A tryptophan sits in a loop just ahead of a run of arginines, part of a positively charged site on our target, a bacterial DNA-binding protein.

Target sequence: MSRRNDPQQTYREFTAAVNMRPGELSKWLETEKSKHVGWRRRGDQSGETVGHRSGRRILDLLRRRRGDLSEDDYRHMRKVVGYVRRHMAQRPSGDVRDTRWRYSLMNWGHDPSKGPLPPPGGPSRKALQRHGAPPKERRGPGR

Starting minibinder, 93 residues: MKHLKLSKKDRKEFRKFFRLMVKYYGDPPKKPTKKQIKKLDAIIDEMEQESAEILSEYEEEFSEDLDVKLSKKKKKIVKKVLKILKKMRKAAA

Computed backbone of the complex, before any changes:
């Protein structure tokens, strides 16, 4: 029987999936590309998109001390991990630099351009411990 | 732990949903490749084995896709997948 997810494991998976620094994510969320991903350049959507709202929630999570994280916070972290894993499996062919796919992932704190992608078709559940670049080697552990 | 084995009909609805999302993420929208379809089928296989907690997370994520500007026909695909996810979650509980 699977136990409830260990908060330690959830936190570790979340920090691996969210590879954008808070400042990077904050700047991204201010862009028109971030605000309009999910719609064909309409500009007149009155409500915030789901992804953009998630990005702001992720910023809040990144700013909280680990000891202050609630059960709802951990639940959202698990949602972010799942989102990143599923959408990495949906990577479009060709150059992805200026795609809705990448922009959507960036709203969820993951920029696929920052490291190698996870292996395709592997276990997408908790068994896949990394959801994008390994955080240390790609980003330089010293900085 | 018990898992609902998806019928061929229900798997087809998941395939429709994932194909819709692959097209949506393209700019311009593109049909999914055969390789992508294989990856998405593997995701469906994995979903059959997921805990009720994880399936609940899928329900929340996919319900948010109803906020995407989709035609009435395409929104019906999302609603069908949510119904299937609810059955899977209850079976895994």
């Amino acid at each position: 029987m699977s136990r409830r997810n260990d908060p330690q494991q959830t936190y570790r998976e979340f920090t691996a999936a969210v590879n954008m620094r808070p400042g990077e994510l904050s700047k991204w969320l201010e862009t028109e590309k971030s605000k309009h991903v999910g719609w064909r350049r309409r500009g007149d959507q009155s409500g915030e998109t789901v992804g953009h709202r998630s990005g702001r929630r992720i910023l809040d999570l990144l700013r909280r001390r680990r000891g202050d994280l609630s059960e709802d916070d951990y639940r959202h972290m698990r949602k972010v991990v799942g989102y990143v894993r599923r959408h990495m499996a949906q990577r479009p062919s060709g150059d992805v630099r200026d795609t809705r796919w990448r922009y959507s992932l960036m709203n969820w704190g993951h920029d696929p351009s920052k490291g190698p992608l996870p292996p395709p078709g592997g276990p997408s559940r908790k068994a896949l411990q990394r959801h994008g670049a390994p955080p240390k080697e790609r980003r330089g552990p010293g900085r | 732990m018990k898992h609902l084995k998806l019928s061929k009909k229900d798997r087809k609805e998941f395939r429709k949903f994932f194909r819709l999302m692959v097209k949506y993420y393209g700019d311009p929208p593109k049909k999914p490749t055969k390789k992508q379809i294989k990856k998405l089928d593997a995701i469906i296989d994995e979903m059959e084995q997921e805990s009720a907690e994880i399936l609940s997370e899928y329900e929340e994520e996919f319900s948010e896709d109803l906020d995407v500007k989709l035609s009435k026909k395409k929104k019906k695909i999302v609603k069908k997948v949510l119904k299937i996810l609810k059955k899977m979650r209850k079976a895994a509980a």

Initially, the binder's helix 1 meets the target around H87 and W101, helix 2 around Q90, and helix 3 at R86 and V50. All structures and binding effects here are computed, not observed. Every change is made to the incumbent, the best binder so far.

Design 1

Is A42→G an upgrade?

Prediction: No, a downgrade. A42, in helix 2, has no steady target partner, so contacts do not explain why the variant lacks a reliable binding pose. Glycine's flexibility may weaken the helix.

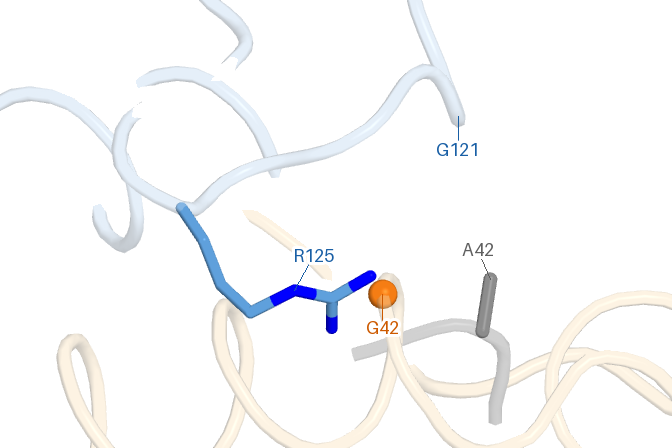
A42→G overlaid on the incumbent's pose, with the old side chain gray, the new orange, and target G121 and R125 blue. In every panel, a dashed line is a polar contact in that particular model; a bond that most other predictions lack is treated as absent in the text.

Design 2

Can you predict the consequence of F62→D for target engagement?

Prediction: Probably weaker engagement. F62, in helix 3, rests against target R86; with aspartate, the binder's placement becomes uncertain. A complementary charge apparently cannot replace the broad surface a ring offers arginine.

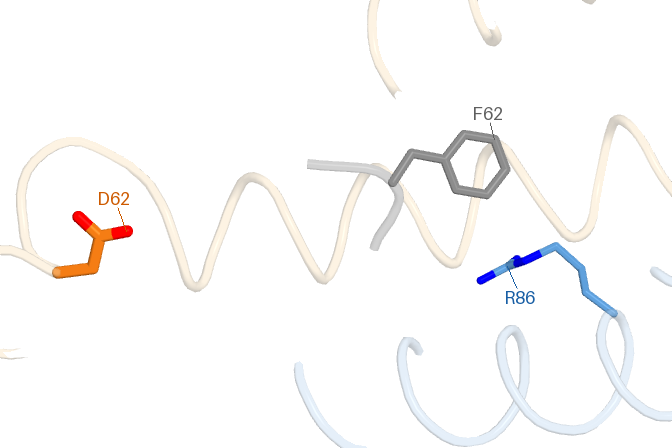
F62→D overlaid on the incumbent's pose, with target R86.

Design 3

Would you say Y25→V/G26→E binds more tightly or more loosely than the incumbent?

Prediction: More loosely, with no dependable pose. Y25, in helix 1, nestles among target H87, R100, W101 and S104 and shares a backbone hydrogen bond with W101. The binder's loop residue G26 has no regular partner. Valine may be too small, or the loop may need glycine's flexibility.

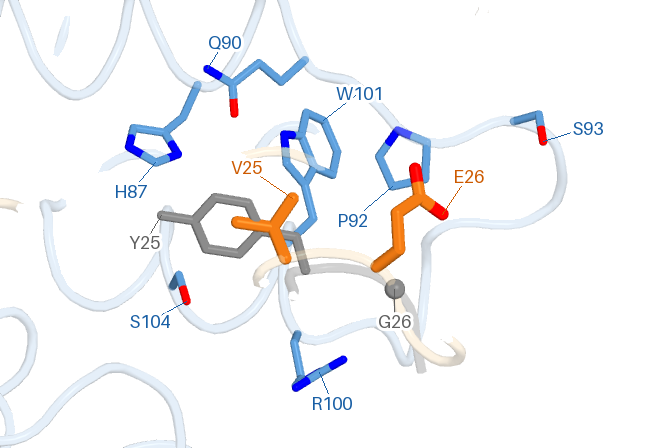
Y25→V/G26→E with target H87, R100, W101 and S104.

Design 4

If we introduce E50→Y/D67→G, should we expect improvement?

Prediction: No, expect a decline. The binder's loop residue E50 makes no lasting contact, while D67, in helix 3, grazes target W39. The variant docks unconvincingly, perhaps because losing acidic residues reduces attraction to this basic site.

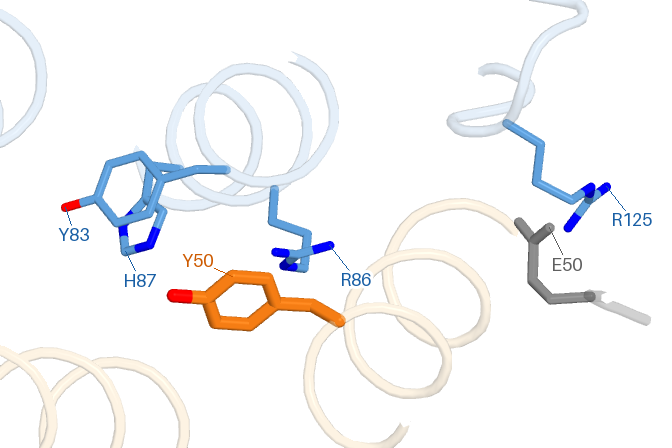
E50→Y overlaid on the incumbent's pose, with target Y83, R86 and H87.

Design 5

Is D27→P/E50→R an upgrade?

Prediction: No, a downgrade. Both positions lie in binder loops: D27 brushes target R100, and E50 has no steady partner. No clear pose emerges, and either proline's rigidity or the more positive charge could be responsible.

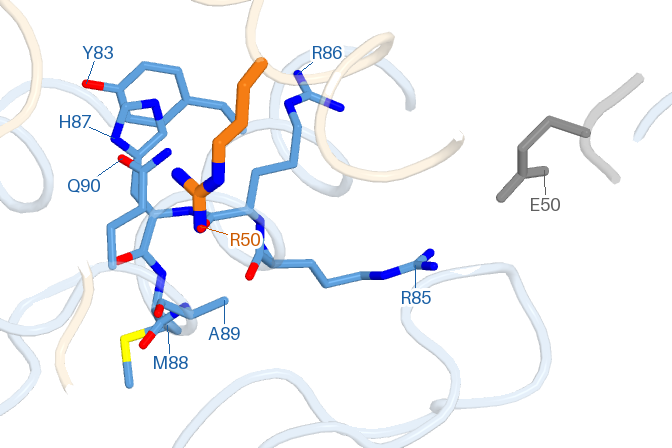
E50→R overlaid on the incumbent's pose, with target R85, R86 and Q90.

Design 6

What does K69→W mean for target engagement?

Prediction: Probably weaker engagement. The binder's loop residue K69 only skims target R42. Tryptophan can stack against arginine, yet here the complex becomes uncertain. So faint an original contact explains little.

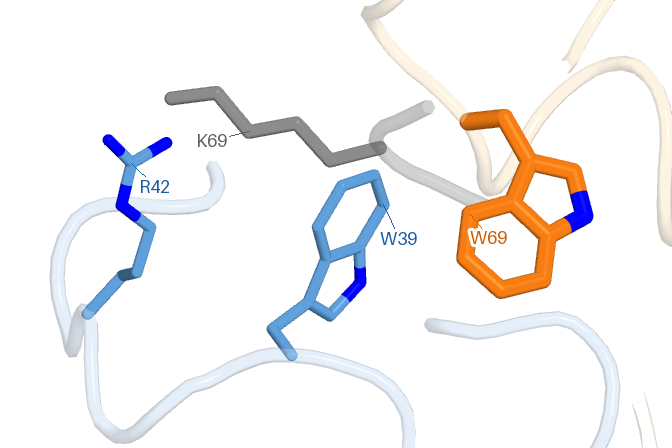
K69→W overlaid on the incumbent's pose, with target W39 and R42.

Design 7

Does L40→K bind more tightly or more loosely than the incumbent?

Prediction: More loosely, unfortunately. L40, in helix 2, lies against target Q90, whereas the lysine variant has no trustworthy placement. A flexible, charged chain probably substitutes poorly for leucine's compact nonpolar surface.

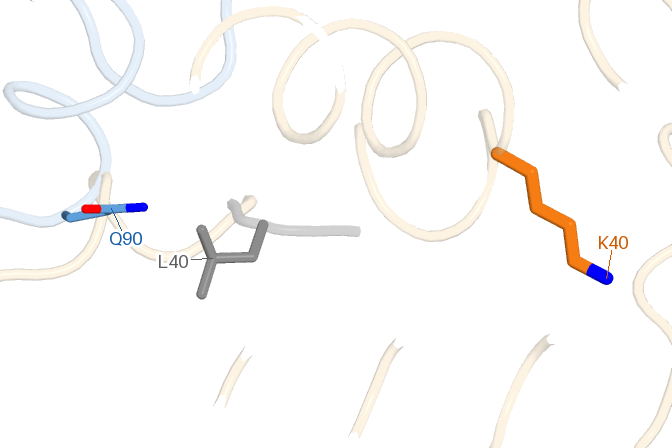
L40→K overlaid on the incumbent's pose, with target Q90.

Design 8

Should we expect E46→L to improve the binder?

Prediction: No, expect a decline. E46, in helix 2, holds no consistent contact, yet leucine leaves the pose in doubt. Contacts offer no explanation, though long-range attraction to the target may be reduced.

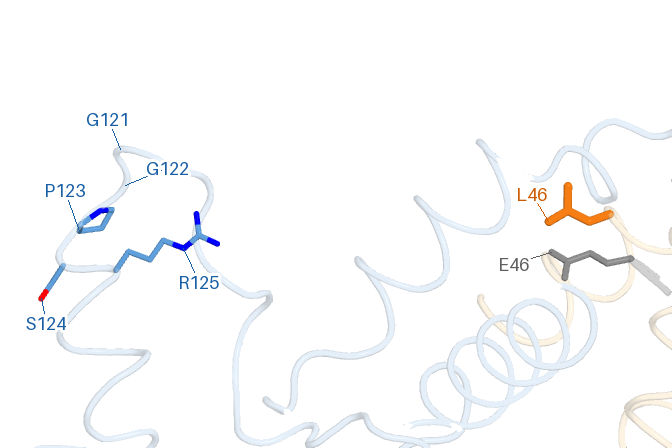
E46→L with target P123, S124 and R125.

Design 9

Is E57→R/E60→D an upgrade?

Prediction: No, a downgrade. In helix 3, E57 lightly touches target R75 and K79, while E60 has no stable partner. The variant cannot be placed reliably. Arginine plausibly repels those basic residues, although its effect is not isolated.

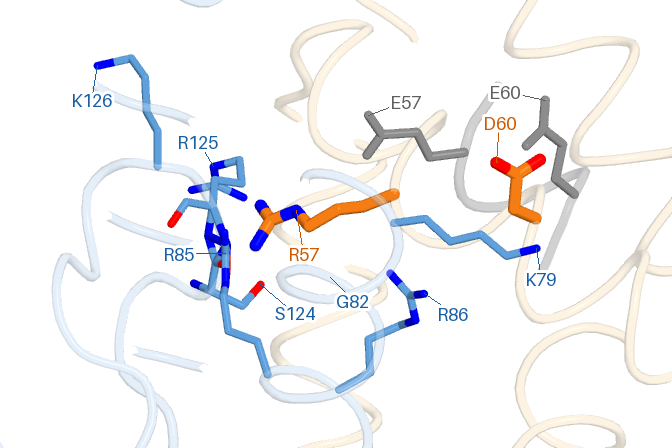
E57→R/E60→D overlaid on the incumbent's pose, with target K79, R85 and R86.

Design 10

How does E53→I affect target engagement?

Prediction: Probably weaker engagement. E53, in helix 3, has no persistent contact to account for the variant's uncertain docking. Lost negative charge, or branched isoleucine's poorer fit in a helix, may contribute.

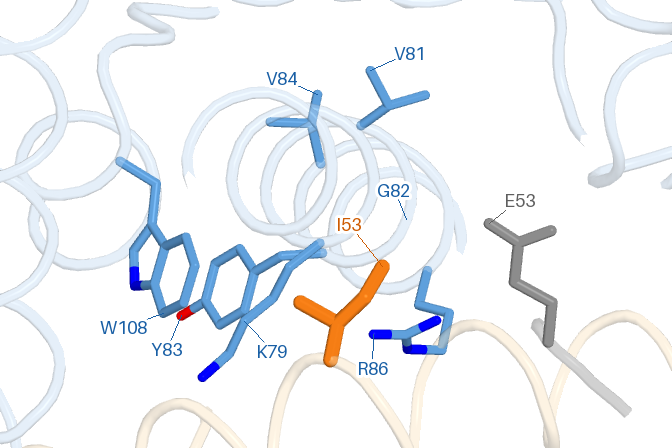
E53→I overlaid on the incumbent's pose, with target K79, Y83 and R86.

Design 11

Would you expect E61→R to bind more tightly or more loosely than the incumbent?

Prediction: More loosely. E61, in helix 3, forms a salt bridge, a pairing of opposite charges, with target R86. Arginine likely turns attraction into repulsion, and no convincing pose remains.

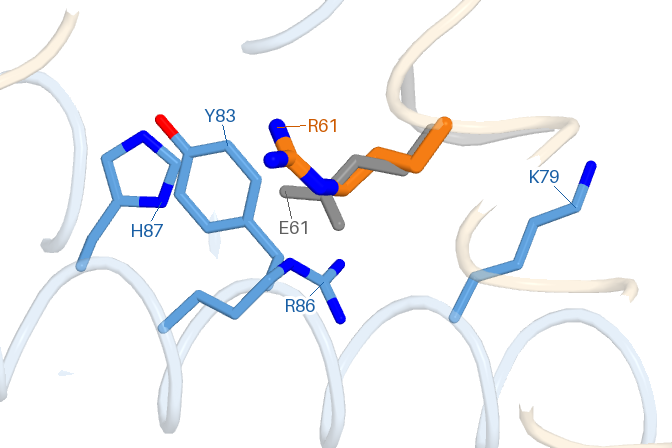
E61→R with target K79, Y83, R86 and H87.

Design 12

If we introduce Y24→R, should the binder improve?

Prediction: No, expect a decline, so the starting design remains the incumbent. Y24, in helix 1, just reaches target W39 and R100. Arginine leaves the placement unresolved, possibly because it brings positive charge near R100.

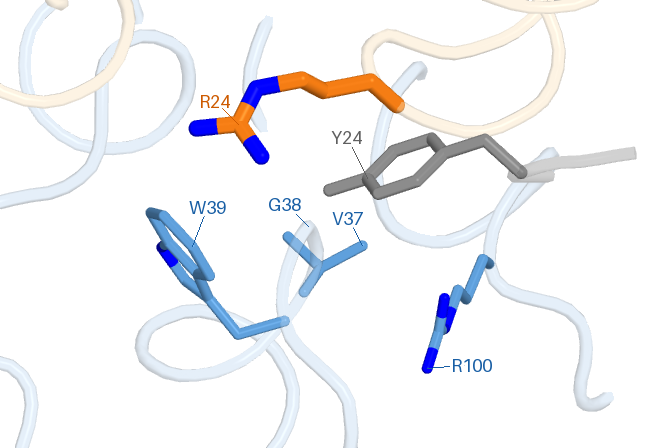
Y24→R overlaid on the incumbent's pose, with target W39 and R100.

Design 13

Is Y24→L/V68→F an upgrade?

Prediction: Yes, a large upgrade, and it becomes the incumbent. Previously, Y24 in helix 1 and V68 in a binder loop only graze target W39. Now L24 presses against W39 and makes a backbone hydrogen bond to it, while F68 lies against target W39, R40, R41 and V50.

The pose also shifts: binder F18 gains a backbone hydrogen bond to target Q90, and binder P29 and I43 meet target P92 and R85, respectively. Covering the tryptophan with nonpolar side chains plausibly drives the gain, but neither change can be credited alone.

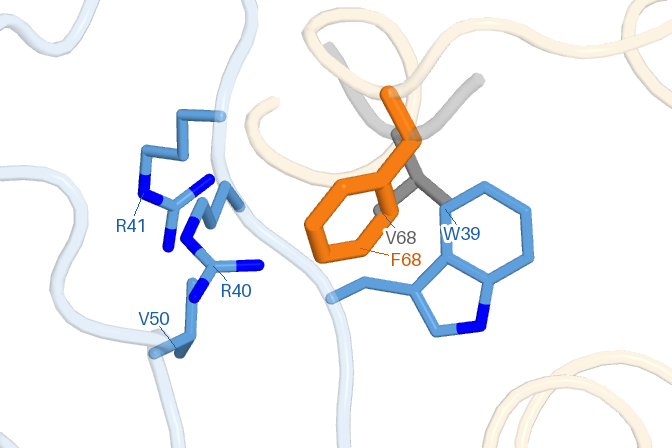
V68→F with target W39, R40, R41 and V50, the old binder overlaid on the new pose.

Design 14

Can you predict how M21→E affects target engagement?

Prediction: Probably stronger engagement, and the change is kept. M21, in helix 1, hardly reaches target H87. Glutamate settles against it and forms a salt bridge with target R86. That charge pairing seems to outweigh the loss of binder P29's contact with target P92.

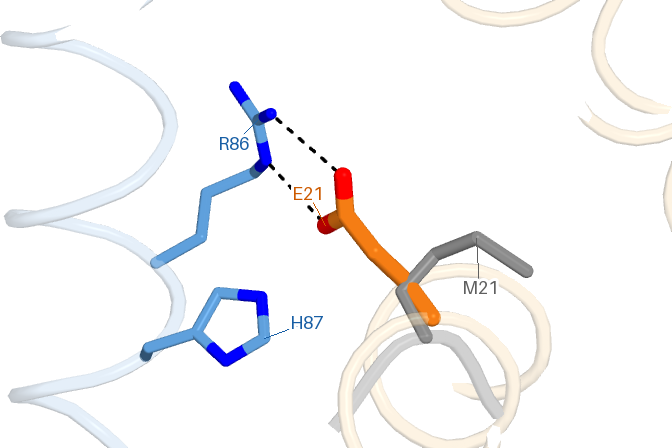
M21→E with target R86 and H87.

Design 15

Does D65→L bind more tightly or more loosely than the incumbent?

Prediction: More tightly, so it carries forward. D65, in helix 3, has no steady partner, and leucine merely brushes target W39. Elsewhere, binder Y25 gains a hydrogen bond to W39 and contact with target W108, while binder F68 releases target R40 and V50. The benefit may be indirect, through rearrangement around W39.

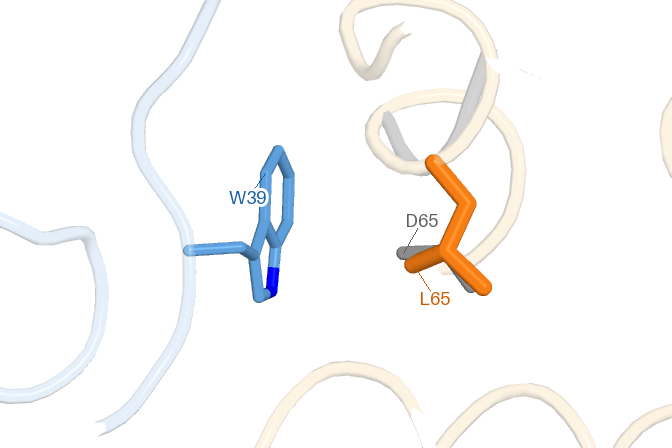
D65→L with target W39.

Design 16

If we introduce V22→F/I54→Y, should we expect improvement?

Prediction: No, expect a large decline; the incumbent stays. In helix 1, V22 touches target H87 and Q90; phenylalanine keeps Q90 but trades H87 for W101. In helix 3, tyrosine retains I54's contacts with target R4, N5 and R78, adding a hydrogen bond to N5.

Binder Q36 gains contact with target Q90, and binder F68 with target R40 and R41. However, binder Y25 loses its hydrogen bond to target W39 and its contact with W108, and binder D27 loses a salt bridge with target R100. The bulkier F22 may displace these neighbours, though either change could be at fault.

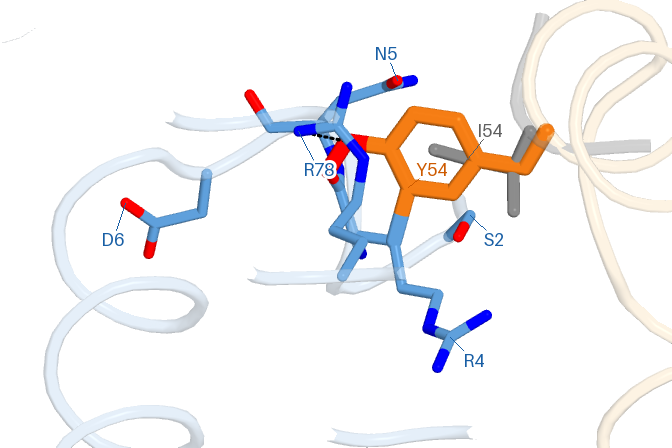
I54→Y with target R4, N5 and R78.

Design 17

Is Q36→V/I43→W an upgrade?

Prediction: No, a downgrade, and neither helix 2 change is kept. Q36 hydrogen-bonds to the backbone of target R91; valine's side chain cannot, and leans on target Q90 instead. Tryptophan keeps I43's contacts with target R85 and R86 and adds G82, but binder L40 parts from target A89. The lost bond, crowding, or both may be responsible.

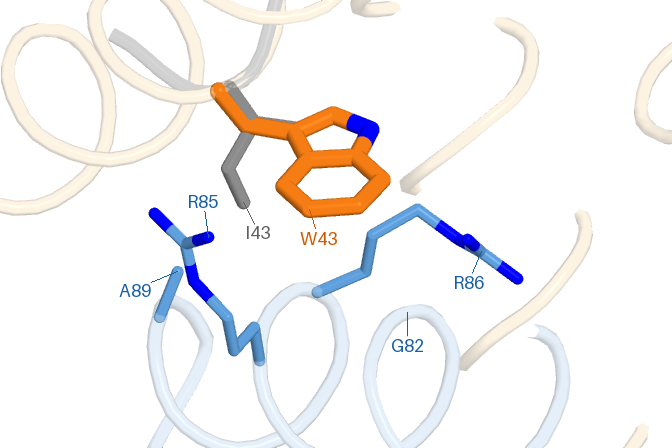
I43→W with target G82, R85, R86 and A89.

What this target wants

The best overall is design 15, carrying M21→E/Y24→L/D65→L/V68→F. It has a confidently modelled interface and is predicted to bind far better than the start.

Final sequence: MKHLKLSKKDRKEFRKFFRLEVKLYGDPPKKPTKKQIKKLDAIIDEMEQESAEILSEYEEEFSELLDFKLSKKKKKIVKKVLKILKKMRKAAA

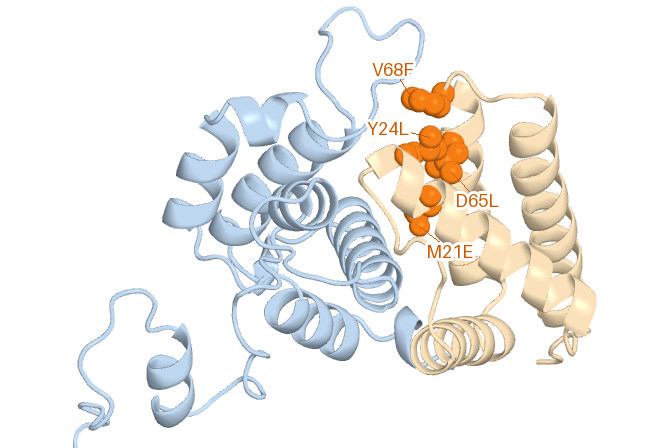
The final complex, target pale blue and binder pale orange, with side chains that differ from the start as orange spheres.

The predictions favor nonpolar company for target W39: binder L24 and F68, tested as a pair, with L65 nearby. They also favor tyrosine at binder position 25, which hydrogen-bonds to W39 and reaches target V50, Y83, H87 and W108.

For the basic surface, they favor acidic partners. Target R86 pairs with binder E21 and E61 and is flanked by the binder's aromatic F18 and F62. In the final model, binder D27, E46, E50, E57, E64 and D67 form further salt bridges. Along target R85 to R91, the preference is for moderately sized nonpolar side chains at binder positions 22, 40 and 43, with a hydrogen-bonding glutamine at 36, though only position 40 is tested alone.

The predictions discourage adding positive charge, placing glycine within helices, and removing acidic residues, with position 65 the exception. They also caution against extra bulk that gains contacts while established hydrogen bonds and salt bridges are lost.